# A minibinder for an Asp/Glu racemase: design review

The target is an Asp/Glu racemase from Rummeliibacillus, and the chosen site sets a mixed chemical problem. An exposed strand offers backbone groups that want hydrogen-bonding partners. Around it lie aromatic and greasy side chains that want to be covered, and among these sit charged and polar groups that should not be buried without a partner. A binder has to satisfy all three at once.

Every structure and every binding outcome described here comes from a structure prediction model; nothing has been measured.

Target sequence: MKTIGCLHAHYSNTRYLEKALEQYPITLHHFVDPGLLLRITNDPTFTAEEAKKKVLEQLHWMSKVGIDAIVITCTNYSALLDDTSTVSVPIINIDEPFFKAFAQLPAPKKLIFTNPETVKGTTNRLNEYLCKQNRQNSYLIEIIPNAFDYLMDGNTKLHNEIVYNKLSEMTKDHSNHLAIAQLSMVEAGGNLHTQILNPLSSLIEEIILKLKLS

Starting minibinder sequence, 70 residues: MESVKIDFEGYAIKISFGKRRYYLMFDEDWIDSLSEEEREELVELVREGYESFLKNPSFFVDVLREFLLR

On the target, the strand runs through His29, His30, Phe31 and Val32. Trp61 and Gln58 sit on a neighboring helix with Lys54, Tyr11 is on a loop, and Pro34 and Leu38 form a greasy patch. The starting binder lays its own strand, Arg21 to Met25, along the target strand. Its Asp27 forms a salt bridge with target Lys54, and its last helix reaches Tyr11, Pro34 and Leu38.

## 1. Tyr22Gly, Leu24Tyr and Leu68Tyr

Two substitutions fall on the binder's central strand and one on its last helix. Tyr22 lies against target Tyr11 and His30, Leu24 makes light contact with target Tyr11 and Val32, and Leu68 covers target Pro34 and Leu38.

The trio underperforms the starting design in silico by a wide margin, so the start remains the best design so far. The model gives no trustworthy placement, so new contacts cannot be read. Losing the Tyr22 ring and putting a polar hydroxyl at greasy position 68 may both hurt, but the three effects cannot be separated.

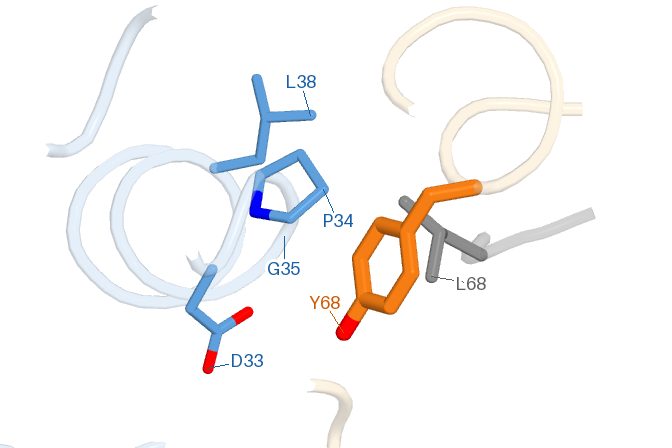
Close-up of Leu68Tyr near target residues Asp33, Pro34, Gly35 and Leu38, with the old side chain gray, the new one orange and the target blue. These views use one predicted model apiece and draw its polar contacts as dashes; some don't hold up in repeat predictions, and the text doesn't count them.

## 2. Tyr11His

Binder Tyr11 sits on a loop and has no steady contact with the target. This single substitution trades its phenol for a smaller imidazole ring.

In silico, the histidine version outperforms the best design so far and is carried forward. Binder His11 now hydrogen-bonds to target Gln58 and lies against Trp61, while binder Met25 also reaches Met62. A likely reason is that histidine combines a polar group for Gln58 with an aromatic face for Trp61.

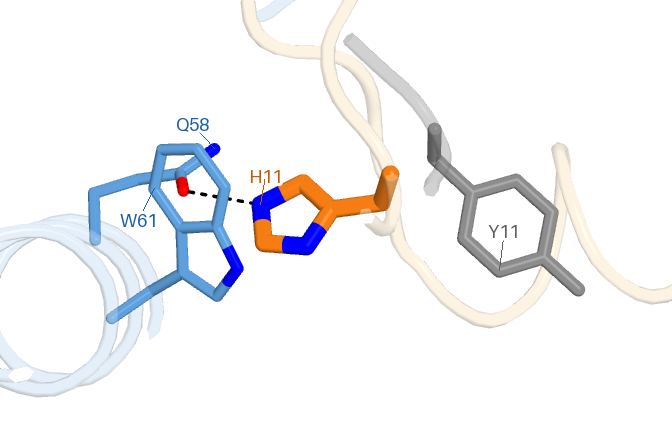
Close-up of Tyr11His with target residues Gln58 and Trp61.

## 3. Glu9Arg

Glu9, on the binder's first strand, only grazes target Trp61 and Val65. The substitution reverses its charge.

The two designs perform about level in silico, and Glu9 stays. Arg9 grazes the same two residues, and binder Tyr23 gains a hydrogen bond to target His29. With so little contact at position 9, its charge probably matters little here.

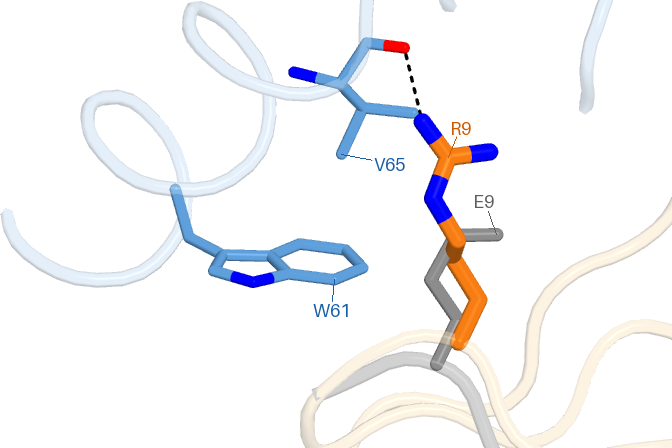
Close-up of Glu9Arg with target residues Trp61 and Val65.

## 4. Ala12Leu and Phe53Tyr

Ala12, on the binder's second strand, fits against target Trp61. Phe53, on its second helix, rests on target Tyr11. One substitution adds bulk; the other adds a hydroxyl.

Together they underperform the best design so far in silico by a wide margin, and neither is kept. Yet both make contacts: Leu12 reaches target Phe31 and Trp61, and Tyr53 hydrogen-bonds to Thr14 and to the backbone of Tyr11. Meanwhile binder His11 loses its bond to Gln58, and binder Tyr23 loses Trp61 and Val65. The larger Leu12 may crowd its neighbors, though the pair leaves this unproven.

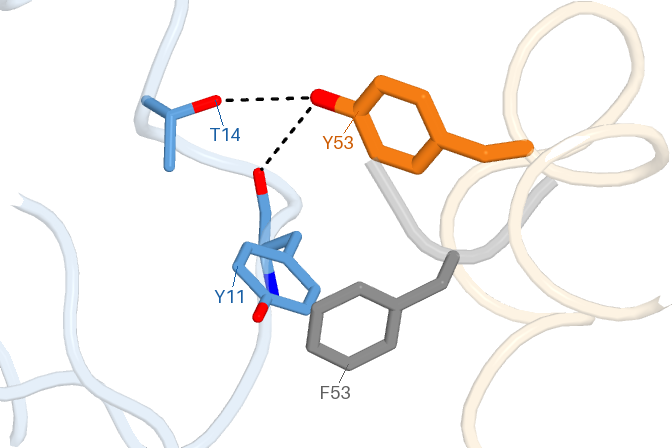
Close-up of Phe53Tyr with target residues Tyr11 and Thr14, the old binder laid onto the new pose.

## 5. Pro57Ala, Leu64Phe and Arg65Glu

All three positions are on the binder's last helix. Pro57 touches target His10, Leu64 has no steady contact, and Arg65 lightly meets Leu38.

This combination underperforms the best design so far in silico and is dropped. The binder shifts on the target, and none of the three new residues holds a steady contact. Alanine offers less surface than proline, which may contribute, but the shift could owe as much to the other two.

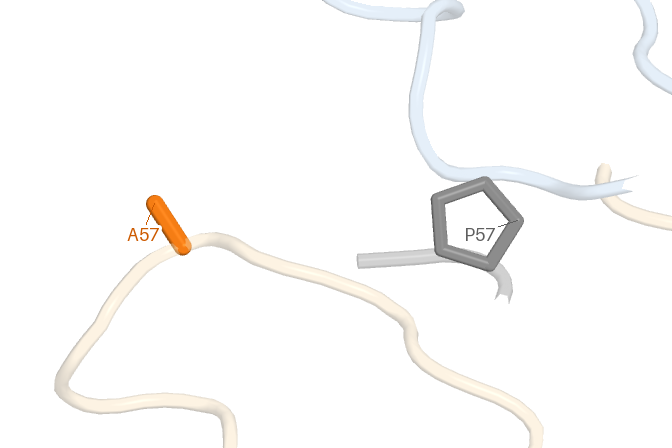
Close-up of Pro57Ala, the old binder laid onto the new pose, with no target residue close enough to be drawn.

## 6. Met25Ile

Met25 sits on the binder's central strand, in the middle of the interface. Its side chain touches target Phe31, Val32, Asp33, Gln58, Trp61 and Met62, and its backbone pairs with Val32.

The isoleucine version underperforms in silico, so Met25 stays. The backbone pairing survives, but side-chain contacts with Val32 and Met62 disappear. Since this substitution stands alone, the loss belongs to it; the likely cause is that isoleucine's shorter side chain covers less of the pocket.

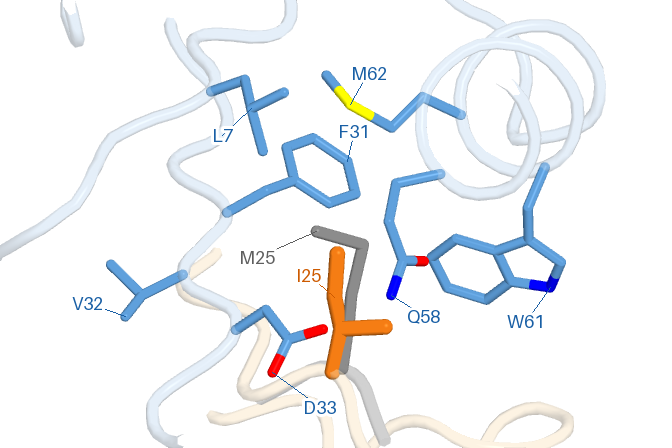
Close-up of Met25Ile with target residues Leu7, Phe31, Val32, Asp33, Gln58, Trp61 and Met62.

## 7. Tyr23Ile and Val61Leu

Binder Tyr23, on the central strand, covers target His29, Phe31, Trp61 and Val65 while its backbone pairs with His30 and Val32. Val61, on the last helix, lightly touches Pro34 and Leu38.

In silico the pair falls far short of the best design so far, which stands unchanged. Ile23 keeps the backbone pairing but loses His29 and Val65, while Leu61 lies more firmly on Pro34. Binder His11 also loses its bond to Gln58. Giving up an aromatic ring at 23 is a plausible cause, though Val61Leu may share it.

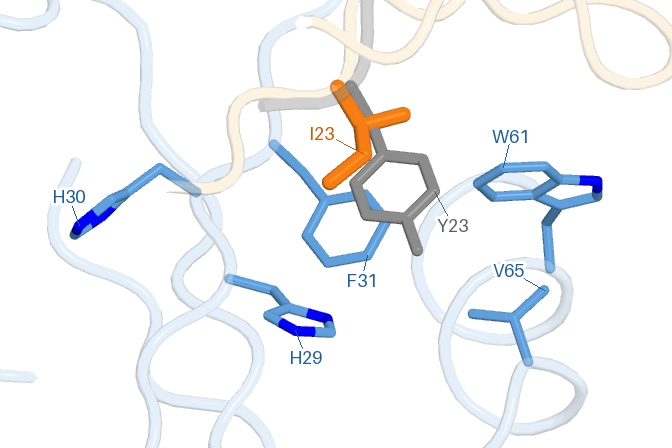
Close-up of Tyr23Ile with target residues His29, His30, Phe31, Trp61 and Val65.

## 8. Arg65Lys

Arg65, on the binder's last helix, lightly touches target Leu38. Lysine keeps the positive charge.

Neither version clearly outperforms the other in silico, and the arginine remains. Lys65 rests more fully on Leu38, without a visible benefit to the outcome. The shared charge and similar length may explain why the exchange is tolerated.

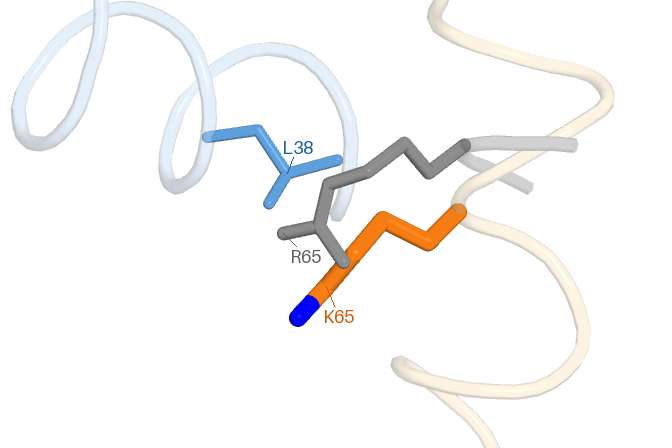
Close-up of Arg65Lys with target residue Leu38, the old binder laid onto the new pose.

## 9. His11Ser, Arg21His and Tyr22Lys

Binder His11 bonds to target Gln58 and lies against Trp61. Arg21 rests on His29 and pairs through its backbone with His30. Tyr22 covers Tyr11 and His30.

The triple substitution underperforms in silico by a wide margin and is not carried forward. No reliable placement emerges, so its contacts stay unknown. Serine and lysine both remove aromatic rings from contact positions, a probable weakness, but the three changes cannot be ranked.

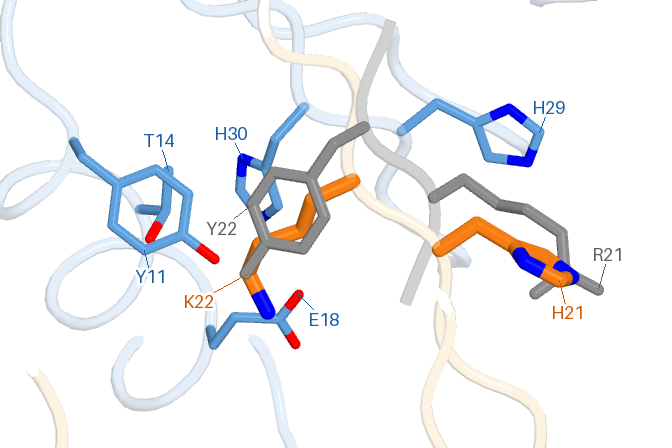
Close-up of Tyr22Lys and Arg21His with target residues Tyr11, Thr14, Glu18, His29 and His30.

## 10. Arg20Tyr and Gly49Asn

Arg20 begins the binder's central strand, and Gly49 lies on its second helix. Neither has a steady contact with the target.

Here the new pair outperforms the best design so far in silico, and both substitutions are carried forward. Tyr20 now lies against target Glu18, binder Tyr22 reaches Thr14, and binder Tyr23 hydrogen-bonds to His29. Asn49 still touches nothing. Tyrosine's large, partly polar side chain may suit the edge near Glu18, but the gain was not tested without Gly49Asn.

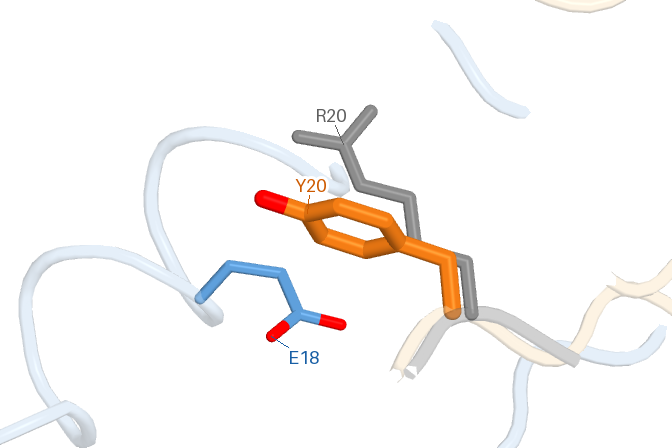
Close-up of Arg20Tyr with target residue Glu18.

## 11. Phe53Leu

Phe53, on the binder's second helix, now only grazes target Tyr11. Leucine is greasy too, but smaller and not aromatic.

The outcome is about even in silico, and Phe53 stays for now. Leu53 makes a fuller contact with Tyr11. It seems that a greasy side chain is enough here, with or without a ring.

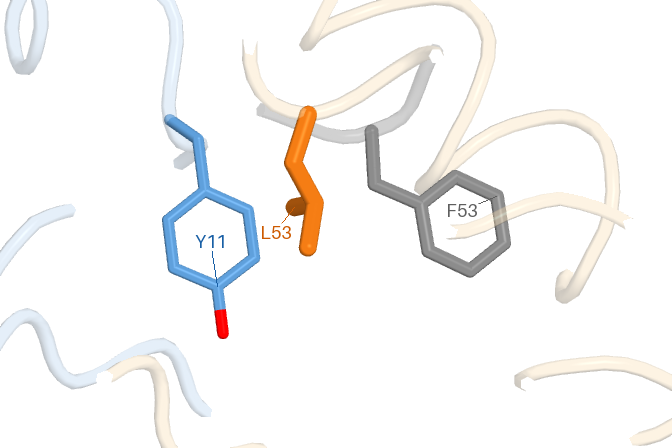
Close-up of Phe53Leu with target residue Tyr11, the old binder laid onto the new pose.

## 12. Glu9Val

Binder Glu9 still grazes target Trp61 and Val65 from the first strand. Valine removes its charge.

In silico this design matches the best so far without outperforming it, so Glu9 is retained. Val9 grazes only Trp61; binder His11 loses its bond to Gln58, and binder Met25 loses Met62. The contacts do not explain why these losses leave the outcome level.

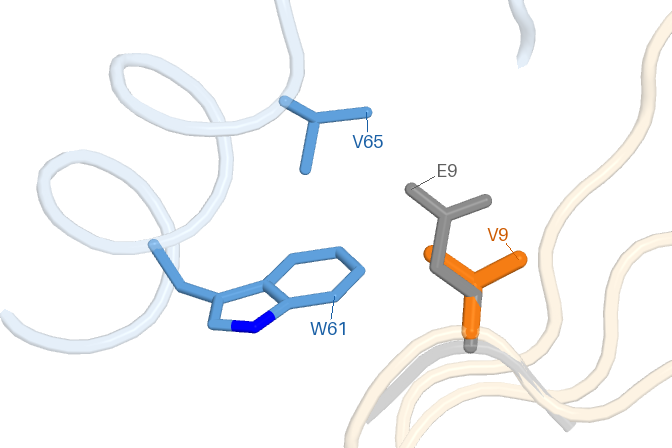
Close-up of Glu9Val with target residues Trp61 and Val65.

## 13. Ala12Gly and Leu24Pro

Ala12 lies against target Trp61, and Leu24 against target Tyr11. Both are on binder strands.

The pair underperforms the best design so far in silico by a wide margin and is rejected. The model finds no dependable placement. Proline has no backbone NH to donate and often disrupts strands, so Leu24Pro is a reasonable suspect, though Ala12Gly is not cleared.

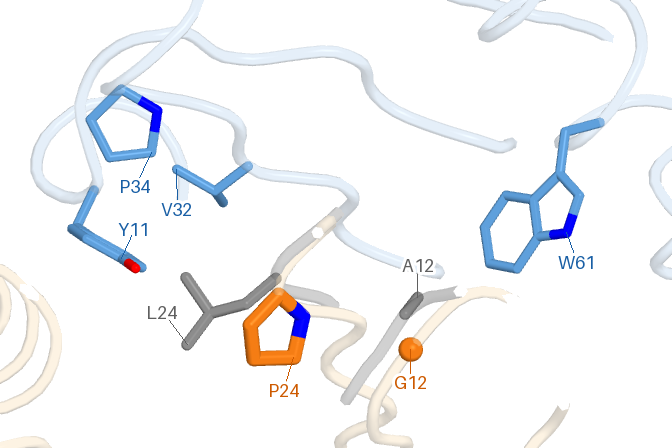
Close-up of Leu24Pro and Ala12Gly with target residues Tyr11, Val32, Pro34 and Trp61.

## 14. Glu9Tyr and Tyr23Gly

Glu9 makes its usual light contact with target Trp61 and Val65. Binder Tyr23 covers His29, Phe31, Trp61 and Val65, bonds to His29, and uses its backbone to meet Tyr11, His30 and Val32.

A wide deficit in silico follows, and the best design so far is unchanged. Tyr9 gains real contact with Trp61 and Val65, including a hydrogen bond to the backbone of Val65. Gly23 keeps the backbone bonds but has no side chain to cover the target. That lost surface probably outweighs what Tyr9 adds.

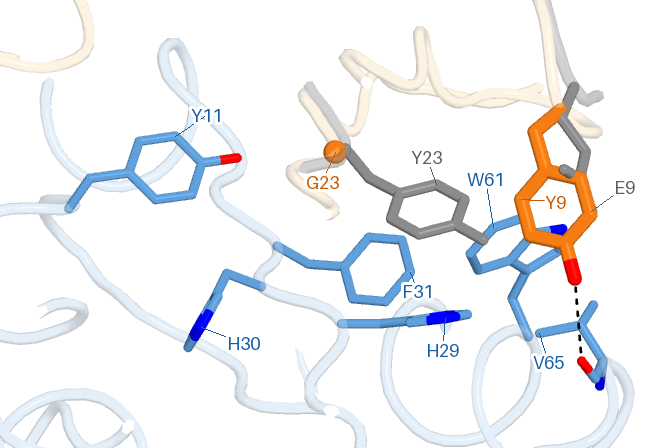
Close-up of Tyr23Gly and Glu9Tyr with target residues Tyr11, His29, His30, Phe31, Trp61 and Val65.

## 15. Tyr20Phe, Tyr22Arg and Phe60Gln

Tyr20 lies against target Glu18; Tyr22 covers Tyr11, Thr14 and His30; and Phe60, on the last helix, touches Pro34.

The set underperforms in silico, and all three original residues stay. Phe20 turns to Leu28, while Arg22 gains a salt bridge with Glu18 but loses Thr14. Gln60 still touches Pro34. The added charge pair evidently does not make up for the changes as a group, perhaps because two aromatic side chains are gone.

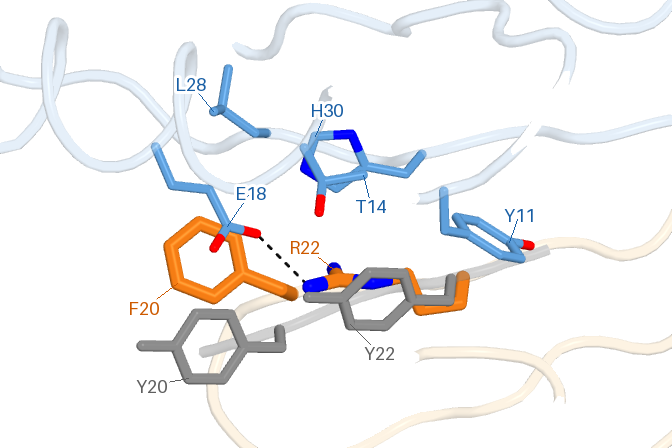
Close-up of Tyr22Arg and Tyr20Phe with target residues Tyr11, Thr14, Glu18, Leu28 and His30.

## 16. Phe53Leu, Ser58Lys and Leu64Val

Phe53 grazes target Tyr11 from the second helix. Ser58 and Leu64, on the last helix, have no steady contact.

This trio outperforms the best design so far in silico, and all three substitutions are carried forward. Leu53 rests on Tyr11, Lys58 skims His10 and Ser12, and Val64 skims Pro34. Nearby, binder Pro57 and Val61 reach Tyr11, and Arg65 hydrogen-bonds to the backbone of Pro34. Phe53Leu alone was level in step 11, so the gain probably needs one or both partners; which one remains open.

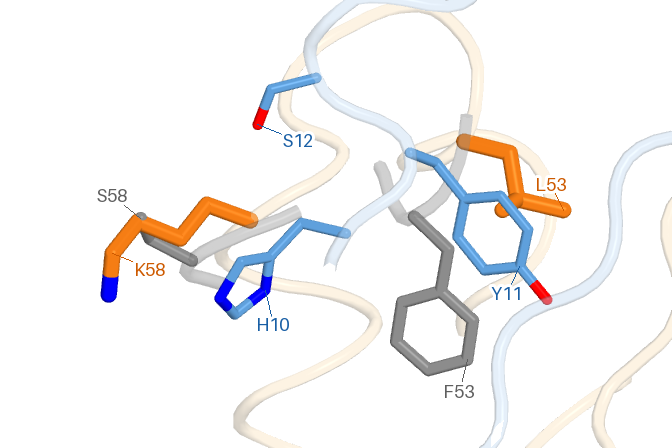
Close-up of Phe53Leu and Ser58Lys with target residues His10, Tyr11 and Ser12, the old binder laid onto the new pose.

## 17. Glu9Val

The same substitution is tried on the new background, where binder Glu9 grazes only target Trp61.

Once more the two designs are level in silico, and Glu9 stays. Val9 makes the same slight contact, which fits a position at the margin of the interface.

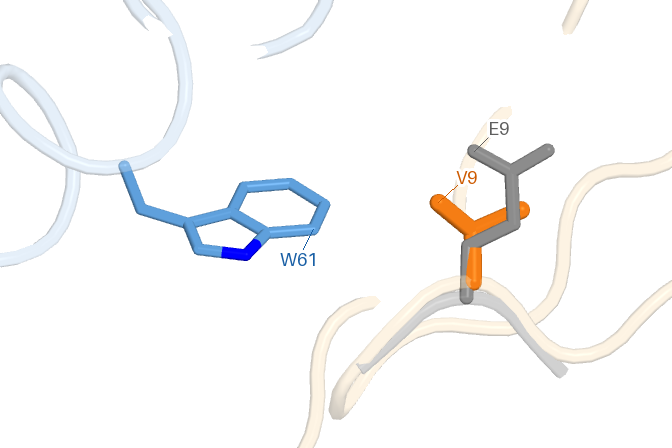
Close-up of Glu9Val with target residue Trp61.

## The final design

The design from step 16 is the overall best, and it far outperforms the start in silico. It carries Tyr11His, Arg20Tyr, Gly49Asn, Phe53Leu, Ser58Lys and Leu64Val.

Final minibinder sequence: MESVKIDFEGHAIKISFGKYRYYLMFDEDWIDSLSEEEREELVELVRENYESLLKNPKFFVDVVREFLLR

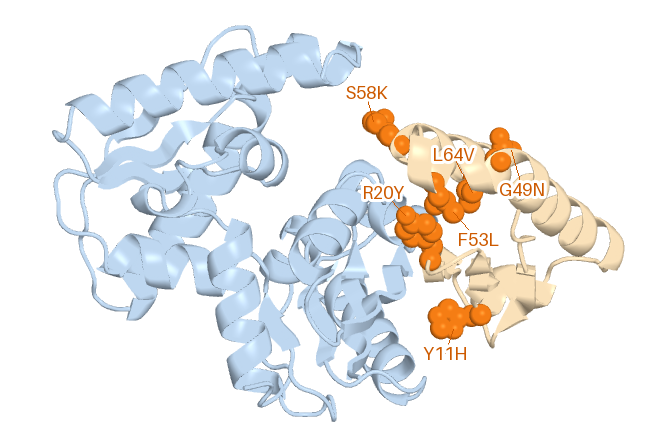
The whole final complex, with the target pale blue, the binder pale orange and the side chains that differ from the start shown as orange spheres.

## What this target wants from a binder

The predictions favor a binder strand paired with the target strand at His30 and Val32, carrying side chains that cover what lies around it. Pairing alone is not enough: Met25Ile keeps it and still loses ground. A long, flexible, greasy side chain at 25 is the best-supported requirement.

Position 23 favors tyrosine; isoleucine and glycine both appear in designs that fall far behind, though each had a companion. Tyrosine at 22 is likewise favored over glycine, lysine and arginine, again only from combined changes. Histidine at 11 suits Gln58 and Trp61, and its gain over tyrosine was isolated. Small alanine at 12 looks sensible, since leucine and glycine both sit in losing combinations. Tyrosine at 20 is promising beside Glu18, but its gain came together with Gly49Asn.

On the helices, position 53 needs a greasy residue facing Tyr11, and leucine serves as well as phenylalanine. Leucine at 68 fits the patch by Pro34, and a positive residue at 65 is accepted as arginine or lysine. Position 9 is forgiving: arginine and valine both come out level, so it is a poor place to seek gains.

The predictions advise against stripping aromatic side chains from the central strand, placing proline in it, or trusting a new polar contact to repay lost coverage. The salt bridge from Asp27 to Lys54 was never tested by substitution, so keeping it is a precaution, not a finding.